# Designing a minibinder against a dirigent protein

The target is a dirigent protein from Cucurbitaceae, possibly a single domain: MATNFTTKLSLALILTTAAISVTTAGKSKQTNLILYLQDFANGPNPTFIPVAGVAGKPWNFTQFGTIFVTDNPITAGPDRNSTALGRAQGIYVVAAADGRNLAVILTLALAEGSSIEIQGTSRQFEGERELGVVSGTGKFRFVRGFAVGKNVVTDIANGYTVIQFNVTLKHY

The starting binder has 79 residues: MDKDVQQKALKYLTEDDIKALKEYKKKQAATGESLSESKDSDGKKAYKILERALKKKGVDASDENVEDLYNFLMMYIRF

Predicted starting complex, target first:
Amino acid sequence: MATNFTTKLSLALILTTAAISVTTAGKSKQTNLILYLQDFANGPNPTFIPVAGVAGKPWNFTQFGTIFVTDNPITAGPDRNSTALGRAQGIYVVAAADGRNLAVILTLALAEGSSIEIQGTSRQFEGERELGVVSGTGKFRFVRGFAVGKNVVTDIANGYTVIQFNVTLKHY
Amino acid sequence: MDKDVQQKALKYLTEDDIKALKEYKKKQAATGESLSESKDSDGKKAYKILERALKKKGVDASDENVEDLYNFLMMYIRF
Repeated sequence: MATNFTTKLSLALILTTAAISVTTAGKSKQTNLILYLQDFANGPNPTFIPVAGVAGKPWNFTQFGTIFVTDNPITAGPDRNSTALGRAQGIYVVAAADGRNLAVILTLALAEGSSIEIQGTSRQFEGERELGVVSGTGKFRFVRGFAVGKNVVTDIANGYTVIQFNVTLKHY
Repeated sequence: MDKDVQQKALKYLTEDDIKALKEYKKKQAATGESLSESKDSDGKKAYKILERALKKKGVDASDENVEDLYNFLMMYIRF
């Protein structure tokens, strides 16, 4: 009788501990981030520049074959003096013959050391664009999700754009 | 046309002007037509917007200068 009672308590404890461990260890998180990219295409220190293209063609956002490199500050708000959160670094390629789409590879290198890798098609002329979250590091290991981008500040004369990314993440 | 002159001319564009120019570029990307030869109502509106900006800057609003300003703008405009 005492042995059966002790065995039942021990088994119940093990099952409870295993259930708690499984629940805490395997539970995914959903994180929503609102990030602002400070994009400087003009001026003395541009953060978004064309680096290759088709010879004899203008290297702009609608010319097939144009390649851009970017290294934009990420800020917590639309003001350029908002809290710095990291840098958005990568490439944009005008990969559509009609110039309506850019292929995007972008790393959000966060100041705390984690990263989020964004990839997909930036559809021009649609107001918003949706890109995939395909990878991450640090606290975003195993991440998946999507990012919706839109321009929230446009200063054409000075080549200055603020891009809001609304990022939805699923990670552990 | 000089880049400084072009940049100063762009300062006369309103947010509504930029929206109209974006609408035309969307159509032009599909057709490949030149702005100065456009028969489309959005193209004619885009031309008039840029012509006005050049006139406000004190620059001759020839087809060449309108096309140059348009191409300069398209280097920086985002969609």

The site on the target combines strand residues, including D39, F48 and N151, with loops carrying N42, F61, T62, R100, F125 and I156. All structures are computed, and every change in binding reflects a model's assessment of the interface, not a measurement.

## Helix 2 and the binder's C-terminal end

Could K25M with A53V boost the binder's affinity? Yes, binding is predicted to improve, and this variant becomes the current lead. In helix 2, the lysine hydrogen-bonds to target T62 and lies against target F125, while the methionine only grazes F125. The binder's A29 and M74 now reach T62, perhaps compensating. Position 53, in helix 3, makes no lasting contact, and neither edit can take sole credit.

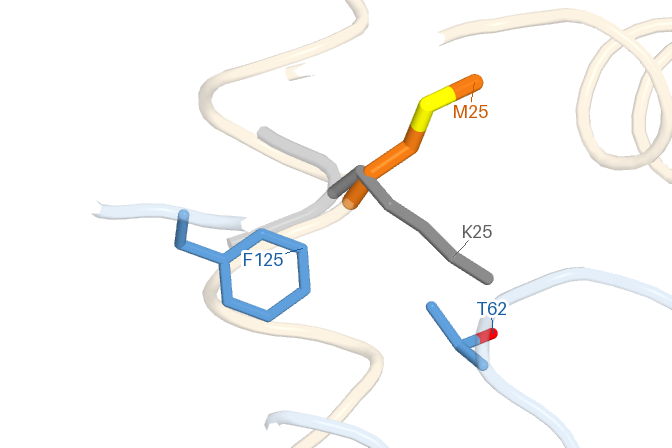
K25M beside target T62 and F125, with the old side chain gray, the new one orange and target residues blue. These views use one predicted model apiece and draw its polar contacts as dashes; only those that persist from model to model count as bonds in the text.

Is binding lost with L10V, I18V and Y76M? No, predicted binding is about the same, and the current lead stays. The valines, in helices 1 and 2, keep their contacts with target A157 and I156 respectively. In helix 4, M76 lets go of target A41 but retains N42 and G159. These spots seem to tolerate different hydrophobic shapes.

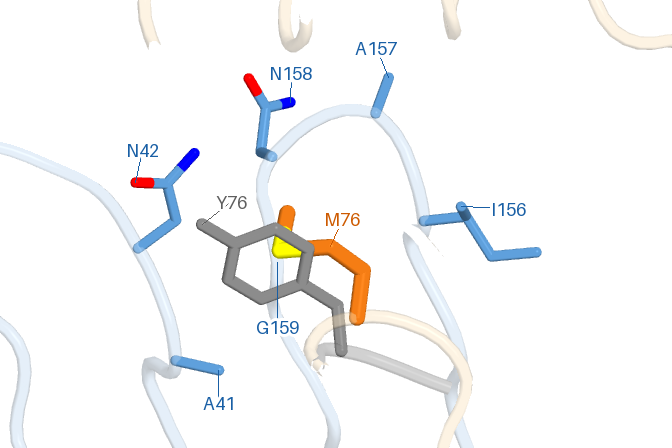
Y76M with target A41, N42 and G159.

If the current lead acquires E33K and R78Q, which way does binding move? Downward, the model predicts, so both edits are dropped. Loop position 33 has no lasting contact. R78, in the binder's tail, forms a salt bridge with target D39 and rests against F48, F61 and T161. The shorter, neutral glutamine offers D39 only a hydrogen bond and loses F48 and T161, the likelier cause.

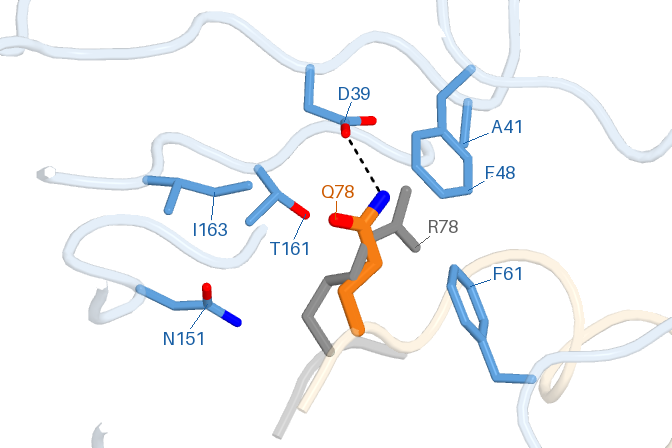
R78Q among target D39, F48, F61 and T161.

Should we worry that A30G, Y76I and I77V might wreck binding? No, they are expected to enhance it, and all three enter the current lead. Where the binder's A30 only brushes target D98, glycine forms a backbone hydrogen bond with it, perhaps because the loop bends more freely. I76 keeps target A41 and G159 but loses N42, and V77 still meets target I156. Binder M74 also gains a backbone bond to target F61. The edits' separate shares are unknown.

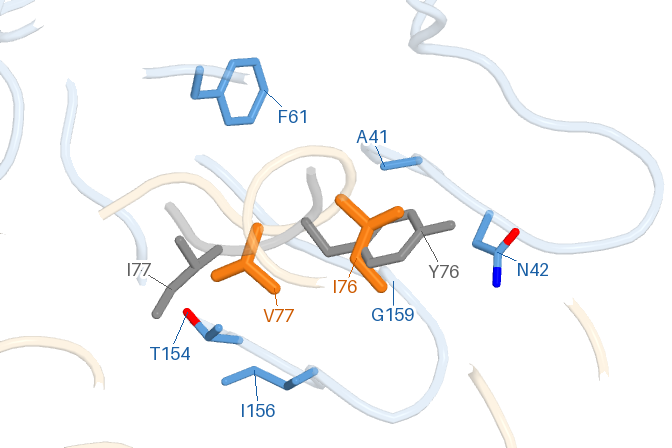
Y76I and I77V near target A41, N42, I156 and G159.

## Around target I156, D39 and F125

Could I18Q strengthen binding? No, predicted binding stays about level, so the edit is set aside. Glutamine leans on target I156 as isoleucine does, suggesting that this helix 2 contact does not need a fully hydrophobic side chain.

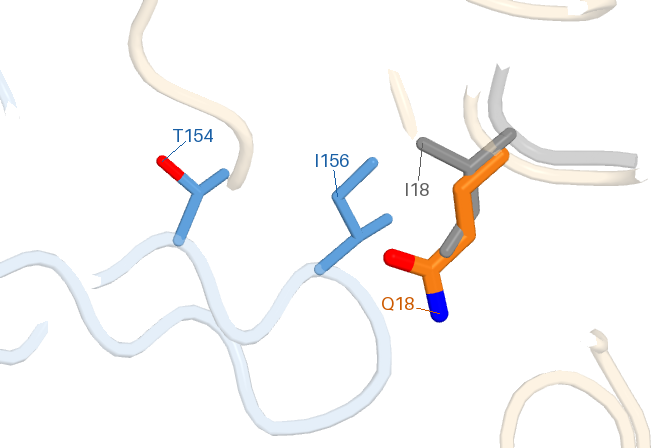
I18Q beside target T154 and I156.

Is binding lost with K22N and R78S? Yes, it is predicted to decline, and neither edit is kept. Position 22, in helix 2, only skims target F125 either way. S78 retains target F61 and a backbone bond to N151 but loses F48 and the D39 salt bridge, again pointing to arginine's charge and reach.

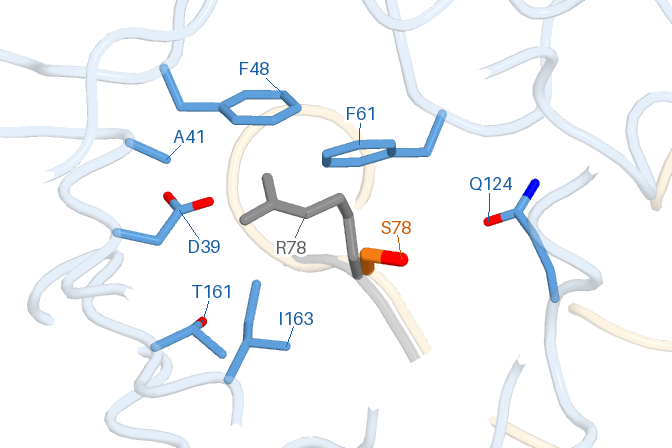
R78S with target D39, F48 and F61.

Suppose the current lead acquires M25A: where does binding go? Upward, in the prediction, and the edit is carried forward. Alanine still touches target F125. Binder G30 gains a backbone hydrogen bond to target T62, while M74 loses its contact there. The smaller side chain may let the loop after helix 2 settle closer to the target.

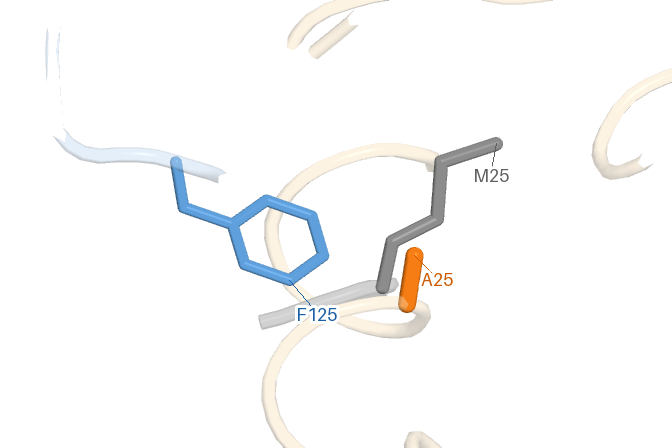
M25A next to target F125.

Might S41P, I76P and V77M damage binding? Yes, it is predicted to worsen, so the current lead stands. Binder position 41, in helix 3, makes no lasting contact. P76 loses target G159 and scarcely reaches A41, while M77 gives up target I156 for a glancing touch on F61. Binder R78 and F79 lose their backbone bonds to target N151 and F125. Proline restricts the backbone and cannot donate a helical hydrogen bond, so P76 may displace the tail.

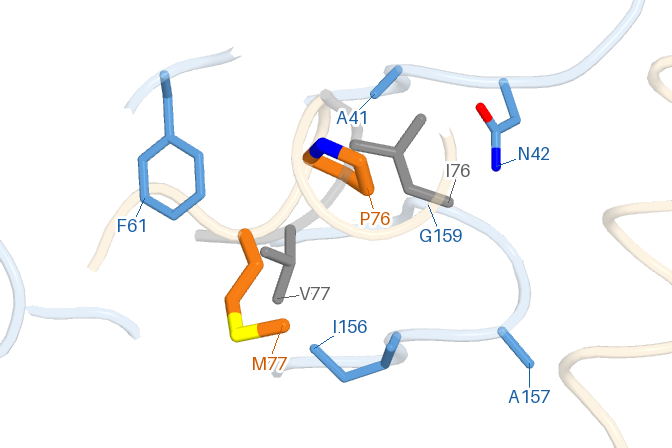
I76P and V77M near target A41, F61, I156 and G159.

## Helices 1, 2 and 4 and the tail

Could Q7D with L10F tighten binding? No, the model expects it to weaken, and the pair is dropped. In helix 1, Q7 hydrogen-bonds to target N42 and N158 and lies against A157, but the shorter aspartate keeps only N42. F10 exchanges a faint touch on target A157 for contact with I156, which may not make up the loss.

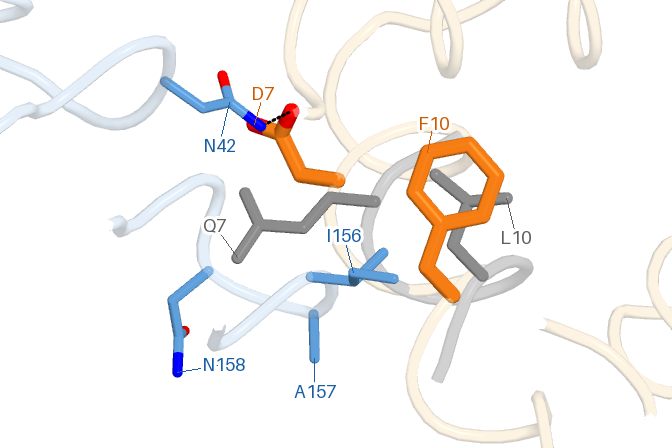
Q7D and L10F facing target N42, I156, A157 and N158.

Is binding lost with A25N and R78A? Yes, predicted binding falls sharply, and neither edit is kept. A78 loses the salt bridge to target D39 and the contacts with F48 and T161, and hardly reaches F61 or N151. N25 still meets target F125, but the bond from binder G30 to target T62 disappears. Both edits could contribute.

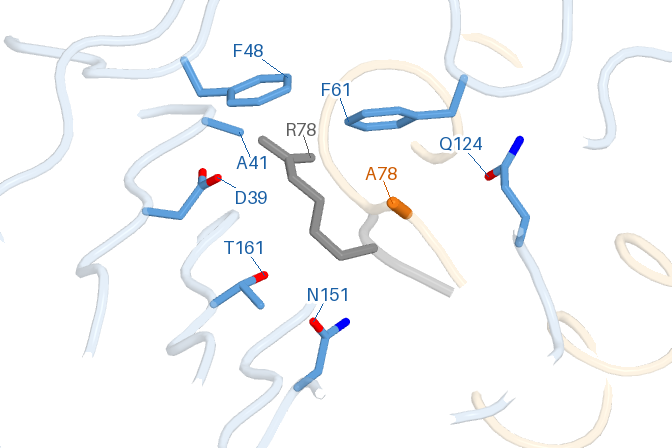
R78A with target D39, F48, F61 and N151.

With F72Y and M74A in helix 4, which way would binding move? Downward, by prediction, leaving the current lead unchanged. F72 sits against target N42, whereas tyrosine only grazes it, and binder Q7 loses its hydrogen bond to N42. A74 preserves methionine's contact with target N60 and backbone bond to F61. The added hydroxyl is therefore the likelier culprit, though it is not tested alone.

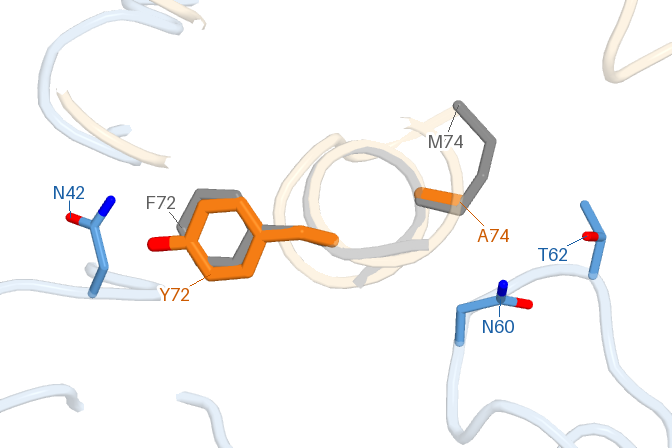
F72Y and M74A near target N42, N60 and T62.

Are A25Q and N71A cause for concern? Yes, binding is predicted to worsen greatly, and both are discarded. In helix 4, N71 touches target P58 and hydrogen-bonds to N60, and alanine does neither. Q25 keeps target F125, but binder K22 and A29 slip away from target F125 and G99 respectively. Lost anchoring at 71 and extra bulk at 25 are both plausible causes.

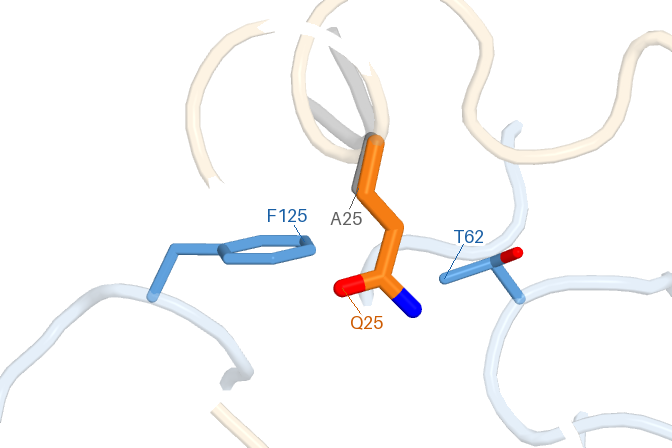
A25Q beside target T62 and F125.

Could A25G, A29S and F79M boost affinity? No, the predicted drop is large, so the current lead holds. G25 hardly reaches target F125. At the binder's tip, M79 touches target Q124 but loses phenylalanine's side-chain contact and backbone bond with F125. In the loop, S29 adds hydrogen bonds to the target backbone at D98 and G99, while G30 loses its bond to T62. Loosening the hold on F125 from two sides may outweigh the new bonds.

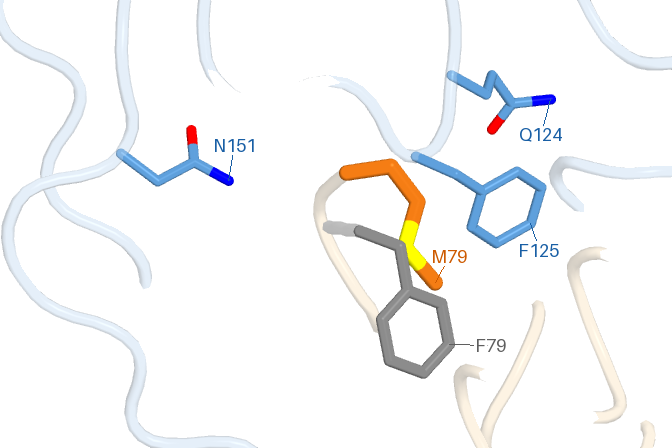
F79M near target Q124, F125 and N151.

## Around target N60, K57 and R100

Is binding lost with I18Q and M74A? No, it is predicted to improve, and both join the current lead. Q18 keeps target I156, and A74 keeps target N60 and the backbone bond to F61. Binder F79 gains target F61 and T62, perhaps using room that methionine vacates, while I76 loses target G159. I18Q alone makes little difference in an earlier lead, which hints at M74A, but the pair may act together.

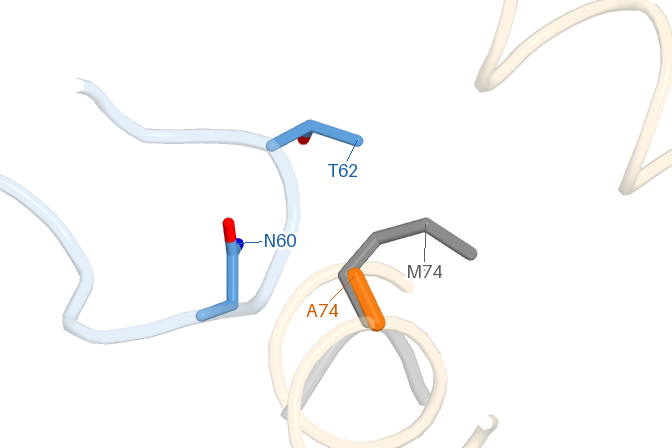
M74A beside target N60 and T62.

If the current lead acquires G32D, where does binding go? Essentially nowhere, the model predicts, so the edit is not adopted. The loop glycine has no lasting contact, while aspartate forms a salt bridge with target K57. Such a peripheral charge pair may gain little over contact with water.

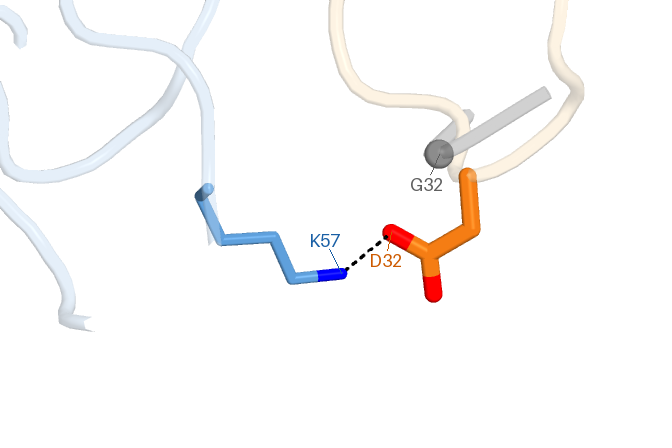
G32D beside target K57.

Should we fear for binding with K26E? Yes, it is predicted to weaken, and the lysine stays. In helix 2, K26 lies close to the like charge of target R100. Glutamate turns this into a salt bridge and keeps the backbone bond to R100 and the contact with F125. However, binder A29 loses target G99, and G30 loses its bond to target T62. The new pairing may pull that loop out of place.

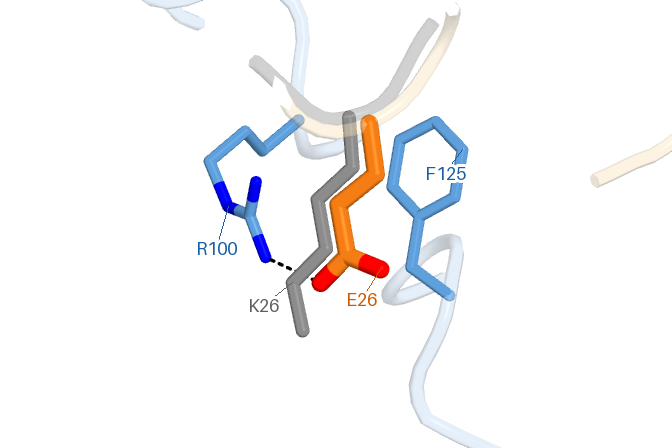
K26E with target R100 and F125.

## The whole interface

The best design carries Q18, A25, G30, V53, A74, I76 and V77. It is predicted to bind far better than the start, with a confidently modelled interface: MDKDVQQKALKYLTEDDQKALKEYAKKQAGTGESLSESKDSDGKKAYKILERVLKKKGVDASDENVEDLYNFLAMIVRF

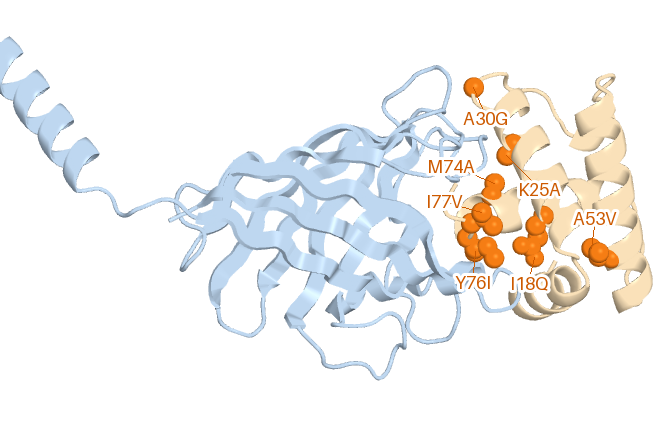
The final complex, with the target pale blue, the binder pale orange and side chains that differ from the start as orange spheres.

The predictions favor a long, positive side chain at binder position 78, where arginine pairs with target D39 and lies against F48, F61 and T161. Every variant replacing it fares worse, although each carries a second edit. They also favor an aromatic F79 against target F125, alanine at 25 beside that same ring, and small residues at 29 and 30 that let the loop approach target T62, D98 and G99.

Support appears to come from the amides of binder Q7 and N71, near target N42 and P58 respectively, and from F72, A74, I76 and V77, which provide nonpolar contacts leading into the tail. Position 18 accepts either a hydrophobic or an amide side chain against target I156.

The modelled results argue against proline near the tail, shortening R78 and adding bulk at 25. New salt bridges to target K57 or R100 bring no predicted gain, and keeping the loop's backbone bonds appears to matter more.